# Shaping a minibinder against a bacterial oxidase-family protein

The target is a bacterial pyridoxamine 5'-phosphate oxidase N-terminal domain-containing protein: MCAVPQPAGLWRWRKGACPARLFSPAAGGPSMRGEVRLNEAEFWRKVHEVARKATWAYLATTVGDQPKVRVVHPAFEAERLWIATGRSSNKVRQIEKNPKVELFFHMGPELVHLTVTGTARFVDDIEEKKRVWNSKVFDYDLAQFWPGGPESPDFGLLLVTPSRVELTTLADMTQGLKPEVWRPHKS

The starting design is a 69-residue minibinder: SFMEELFELIELYKKAKTIKDLEKVMRKFKKLFKKVKGSNDDNEDFLLFNIVLYSDLAEERIEELKAAQ

Computed backbone of the complex, before any changes:
Amino acid sequence: MCAVPQPAGLWRWRKGACPARLFSPAAGGPSMRGEVRLNEAEFWRKVHEVARKATWAYLATTVGDQPKVRVVHPAFEAERLWIATGRSSNKVRQIEKNPKVELFFHMGPELVHLTVTGTARFVDDIEEKKRVWNSKVFDYDLAQFWPGGPESPDFGLLLVTPSRVELTTLADMTQGLKPEVWRPHKS
Amino acid sequence: SFMEELFELIELYKKAKTIKDLEKVMRKFKKLFKKVKGSNDDNEDFLLFNIVLYSDLAEERIEELKAAQ
């Protein structure tokens, strides 16, 4: 008997239905000292796949000590995360006051959880906005939201720099395995 | 609420059977997009993306129906 999460936070048990195997433990790569079973390249390939397939993330920001959460459609570029949104939106104002954020991705039905902890900054440099706009990092057409292009006054762009990335699957949890955790290398 | 309007239009999209039905739904999605954009609704990004997604799906169905004629 497998538990399936539901929108209201209630669990509904479904007789005879279990998630298919989501991941196998990775074959040995460079030792991550028990934190990451995948080597770093494999870890990031999985992270990018999970983010793309999940489509949505829940973005947590703060107003003072009050958490705020909403849905965003972010995109990875290597180890950094981009969010295109309205320049005058509440989330942009909140991040300008406190850059600490967290994003949560849920990929069903495989029940994969991806958590990205980090800092966000508003990108105001037009040359960087044009580069990102033209880079195709987003798997959707930004011009459908901002037909005037990257110079549109309402086009907002946030860059999230992760300090911790955590990947957990139901298969891992049922085997008693810890989440896969990535942190930036110190320089 | 904008969320209720979106779900009503998605249901109308699901019921649509003809090119004319789909074109009508697309016009309704365009109108809702204009109302939501810049509104600062808590769900603005989610609403806008789904409006665009279902508009694209409707357009794809129109092209499929035209190809089948």

The site has an aromatic face, formed by the target's W56, H73, Y140 and F145, and a polar patch around its T85 and K91. The binder meets both mainly through helix 3, with help from helix 2 and the loop between them.

Every pose and ranking here comes from structure prediction, with nothing measured at the bench. Each variant makes substitutions in the current lead, the best binder so far, and is compared with it.

## Helix 3 and the polar patch

D45→Q with L48→I ranks far worse than the starting design. The binder's original D45 hydrogen bonds to target T85 and forms a salt bridge with target K91, while L48, a turn along helix 3, rests on target F145. The variant has no reliable pose, so its contacts cannot be read.

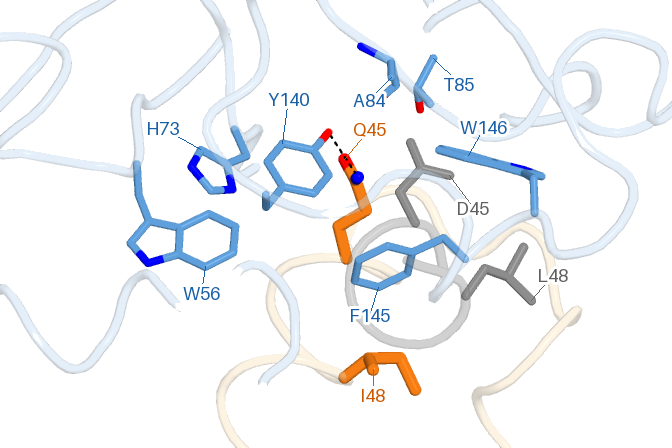
D45→Q and L48→I near target T85 and F145, with old side chains in gray, new ones in orange and target residues in blue. Dashes in these pictures mark polar contacts in a single prediction; some don't hold up in repeat predictions, and the text doesn't count them.

Pairing D45→T with L48→I also ranks far worse, again without a trustworthy pose. Threonine, like glutamine, has no charge to offer target K91. That may be the problem, but both variants also carry the isoleucine.

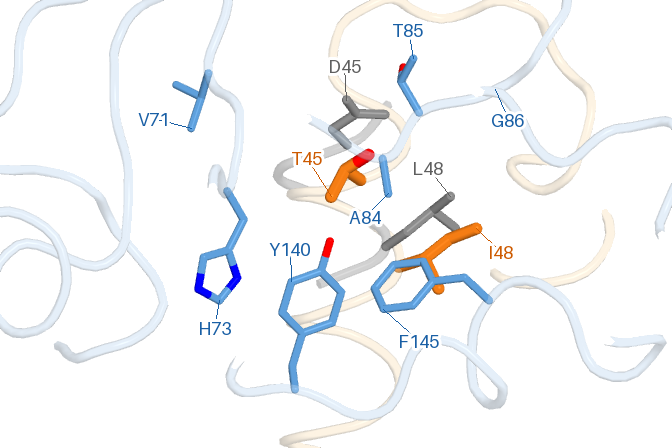
D45→T and L48→I beside target H73, T85 and F145.

F49→Y and V52→T together rank far worse. Both helix 3 positions keep their partners: the ring at 49 lies against target W56, H73, Y140 and F145, and residue 52 against target Q144 and F145. Each substitution adds a hydroxyl that gains no hydrogen bond to the target, a possible burial cost, though the contacts alone do not explain the drop.

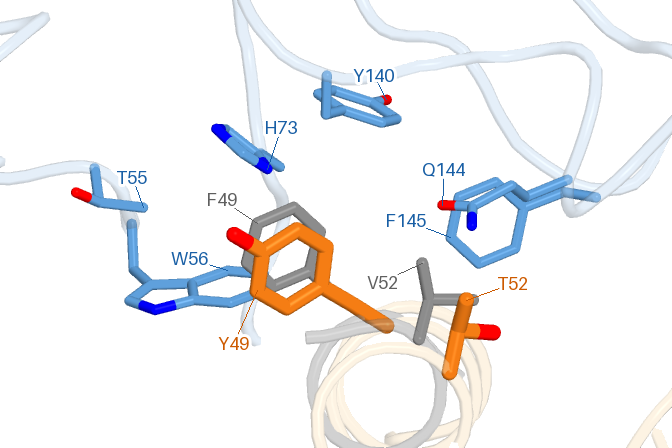
F49→Y and V52→T among target W56, H73, Y140, Q144 and F145.

In the loop before helix 3, D42→Y ranks far worse. The aspartate only grazes target R70 and N90, whereas the tyrosine hydrogen bonds to target K68 and the pose shifts. The new bond may come at the expense of the overall fit.

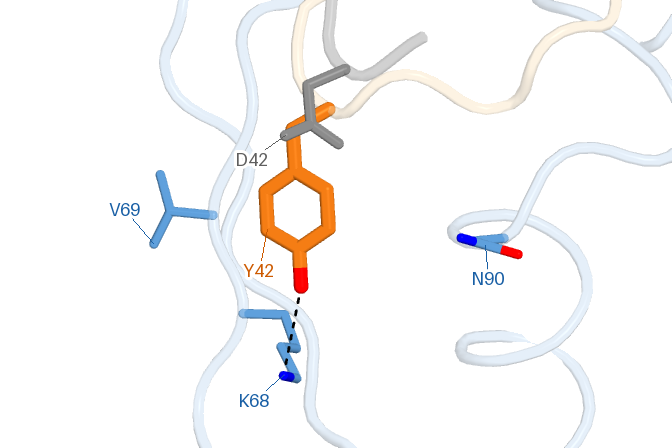
D42→Y with target K68, V69 and N90.

Combining D45→N with D56→H ranks far worse, and the binder cannot be placed with confidence. Asparagine keeps aspartate's size but loses the charge facing target K91, while histidine replaces the helix 3 residue that hydrogen bonds to target Q144. Either could be responsible.

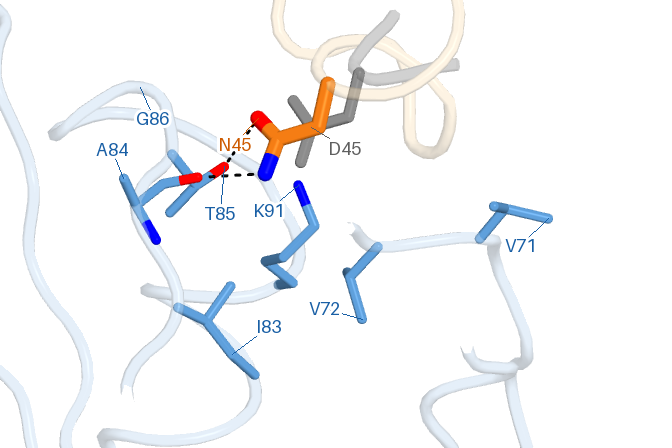
D45→N near target A84, T85 and K91.

## Helix 3 on the aromatic face

The variant carrying L48→I and F49→W ranks worse. Isoleucine still touches target F145. Tryptophan keeps target W56, H73 and F145 and adds a hydrogen bond to that histidine, but trades target Y140 for W13 as the pose moves. The larger ring may not fit where phenylalanine sits.

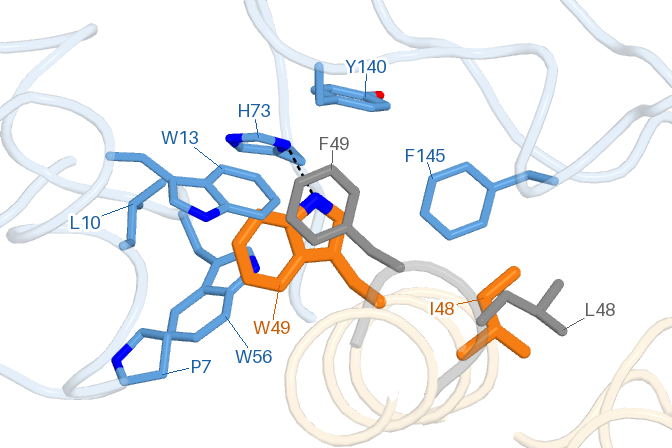
F49→W and L48→I with target W13, W56, H73, Y140 and F145.

F46→Y ranks better and becomes the current lead. Both the old and new rings lie against target W56 and V71, so no new contact accounts for the gain. Perhaps this helix 3 position is partly exposed, letting a hydroxyl face water while the ring keeps its place.

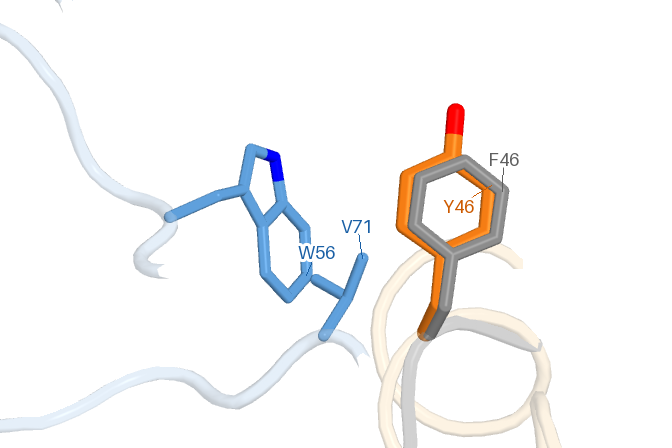
F46→Y against target W56 and V71.

Adding F49→H and D56→N ranks better still, and both join Y46 in the current lead. Histidine keeps the phenylalanine's contacts with target W56, H73, Y140 and F145, and adds a hydrogen bond to target H73. The binder's N56 preserves the bond to target Q144 without a charge. A compact ring that also hydrogen bonds is an appealing explanation, but neither substitution is tested alone.

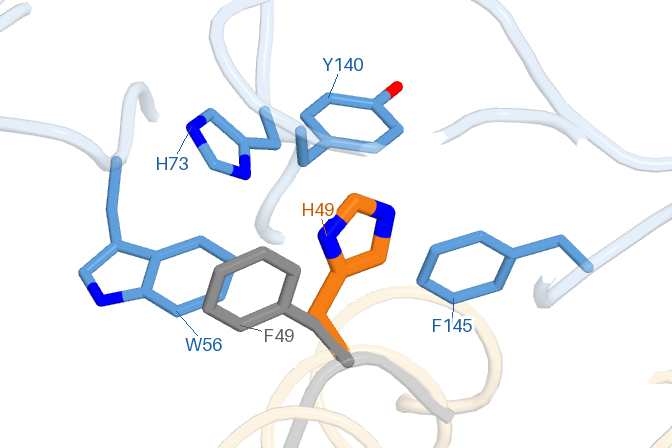
F49→H among target W56, H73, Y140 and F145.

Against this new lead, L48→I with N50→Y ranks worse. Residue 48 stays on target F145, tyrosine settles on target W56 where asparagine only brushed it, and the binder's K37 gains contact with target F145. The added packing does not explain the decline, and the isoleucine's share is again unknown.

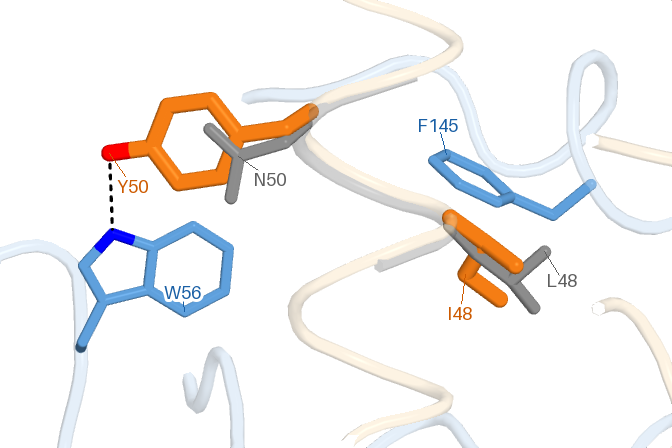
N50→Y and L48→I beside target W56 and F145.

## Around the target's F145

On its own, L48→W ranks far worse. Tryptophan keeps leucine's contact with target F145 and also reaches target W146. The likely trouble is bulk, with a rigid double ring crowding a space that suits a slimmer chain.

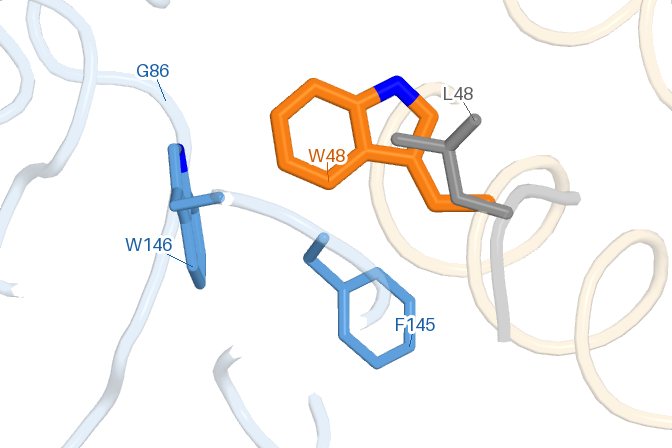
L48→W with target G86, F145 and W146.

F33→A plus L48→Y ranks far worse too. In the current lead, F33 on helix 2 and L48 on helix 3 both press on target F145. Tyrosine maintains its side of that arrangement, but alanine makes no lasting contact with the target.

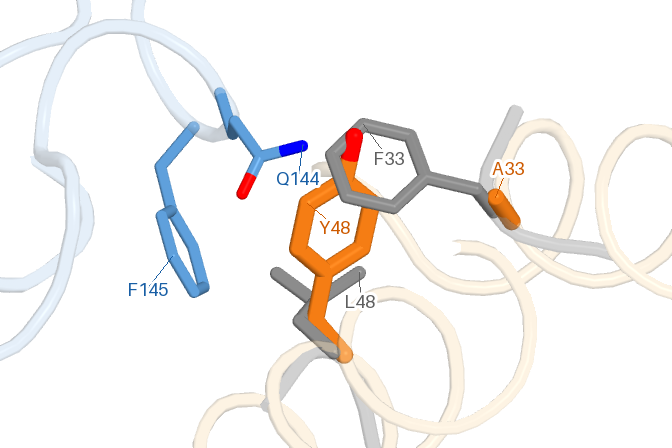
L48→Y and F33→A near target Q144 and F145.

Taken alone, F33→A ranks worse. Its contact with target F145 disappears, and new packing of binder N40 on target N90 apparently does not compensate. The milder fall suggests that tyrosine at 48 adds its own penalty in the preceding pair, in keeping with the tryptophan result.

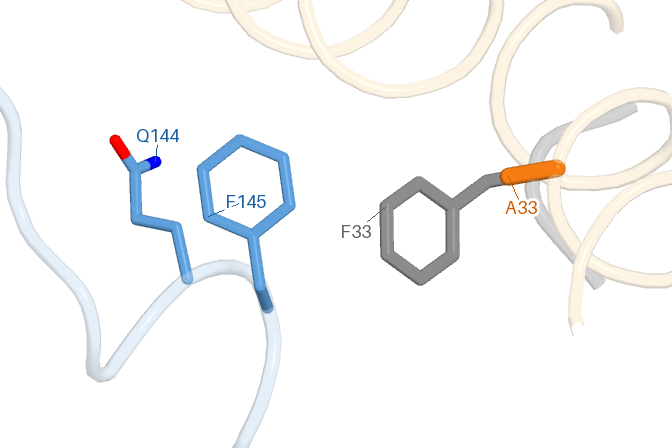
F33→A beside target Q144 and F145.

## The binder's loop and its neighbours

F7→Y in helix 1 with G38→A in the loop leaves the ranking essentially unchanged, and neither is kept. Neither position holds a steady contact with the target, before or after. Elsewhere, binder N40 and D42 gain hydrogen bonds to target N90, and binder E44 forms a salt bridge with target K91. Such polar contacts may add little where water competes for them.

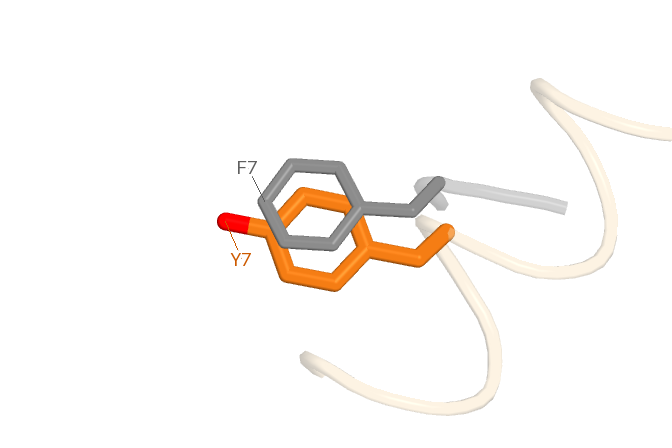
F7→Y, with no target residue close enough to be drawn.

With N40→H and D45→E, the design ranks far worse. The current lead's N40 hydrogen bonds to the backbone of target S88 and N90 and lies against target S89, whereas histidine only leans on target S88. Glutamate retains the links to target T85 and K91. The lost backbone bonds and the longer acid are both plausible costs.

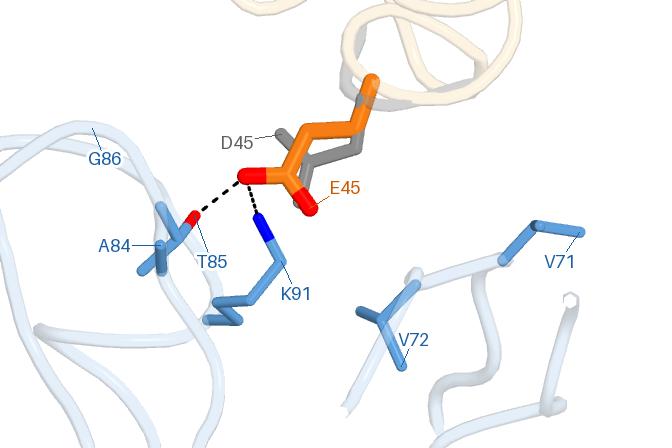
D45→E near target T85, G86 and K91.

A pair of glutamates, K37→E and L48→E, ranks far worse. In the current lead, K37 bonds to the backbone of target F145, lies along target W146 and forms a salt bridge with target D154. The variant adopts a different pose, where E37 hydrogen bonds to target W146 but sits near the like charge of target D154. Binder E48 leaves target F145 for target T85 and K91. Repulsion and lost hydrophobic contact could both contribute.

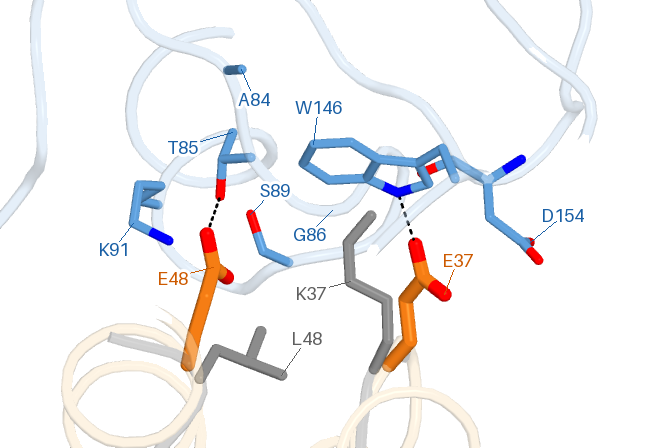
K37→E and L48→E with target T85, K91, W146 and D154, the old binder laid onto the new pose.

## Side chains at the centre of helix 3

D45→E by itself ranks far worse. The hydrogen bond to target T85 and the salt bridge with target K91 both survive, and binder N40 gains packing on target N90, so the contacts give no clear cause. The extra methylene probably strains a close fit, which would mean that charge alone is not enough here.

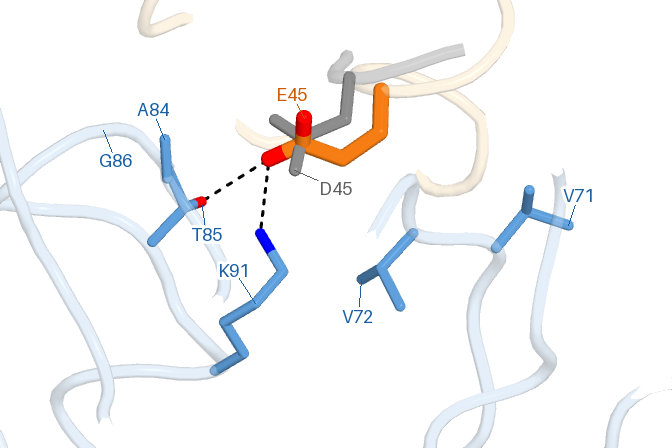
D45→E beside target V71, A84, T85 and K91.

The substitution H49→D ranks far worse. Aspartate touches and hydrogen bonds to target W56 and H73, and binder N50 gains contact with target W56, but the histidine's contacts with target Y140 and F145 vanish. A short, charged side chain seems a poor replacement for a ring in these aromatic surroundings.

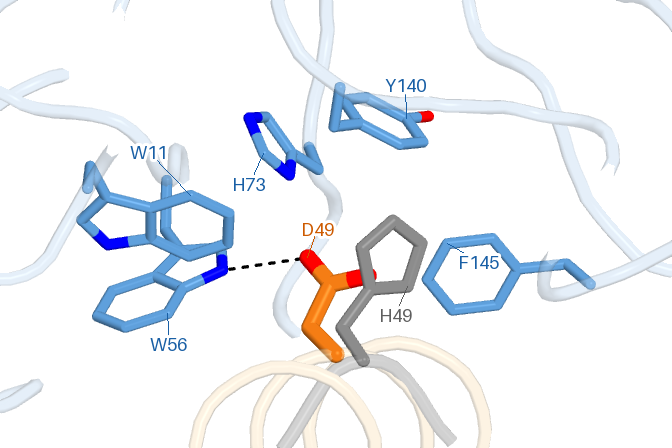
H49→D among target W56, H73, Y140 and F145.

L48→M ranks about level with the current lead, which keeps its leucine. Methionine covers target F145 as leucine does, and binder N40 picks up packing on target N90. A flexible hydrophobic chain of similar volume appears to do the same job.

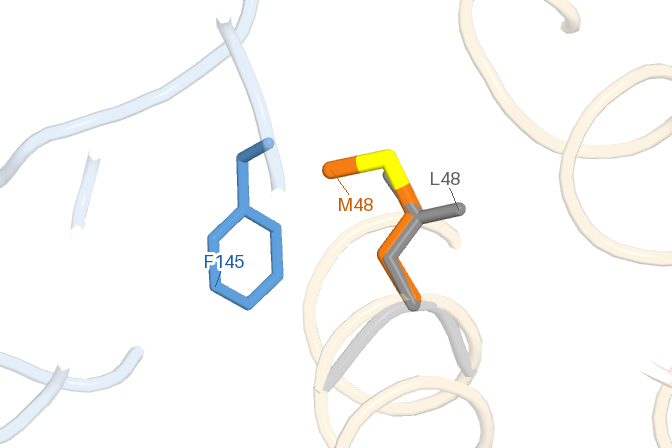
L48→M against target F145.

## What the target asks of a binder

The best design overall carries F46→Y, F49→H and D56→N, and ranks far better than the start, with a confidently predicted interface: SFMEELFELIELYKKAKTIKDLEKVMRKFKKLFKKVKGSNDDNEDYLLHNIVLYSNLAEERIEELKAAQ

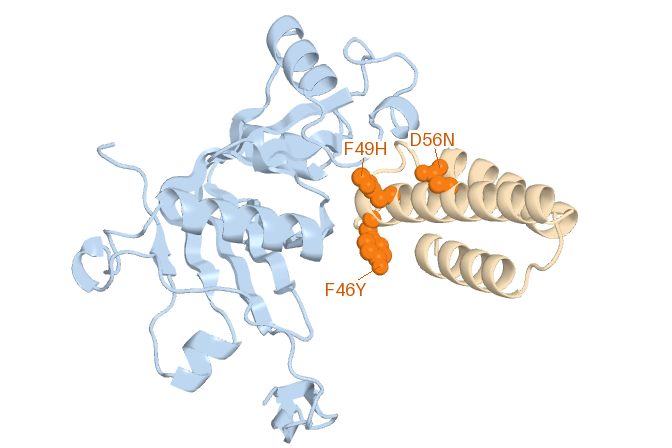
The whole final complex, with the target in pale blue, the binder in pale orange and the side chains that differ from the start as orange spheres.

The predictions favor aspartate at binder position 45, facing target T85 and K91. Every variant that replaces it ranks far worse, even with glutamate as the only change. On the aromatic face they favor tyrosine at 46, against target W56 and V71, and a compact ring at 49. The preferred ring is histidine, in combination with asparagine at binder position 56, which bonds to target Q144.

Around target F145, the favored binder keeps the ring of F33, the small hydrophobic V52, and leucine or methionine at 48. Its loop keeps K37 near target D154 and N40 on the backbone of target S88 and N90, although neither loop residue is varied alone.

The predictions argue against large rings at binder position 48, aspartate at 49, tyrosine at 42 and trimming 33 to alanine, and more tentatively against negative charge near target D154. Several variants gain contacts and still rank worse, so predicted binding here seems to depend on how well each side chain's size and chemistry suit its spot.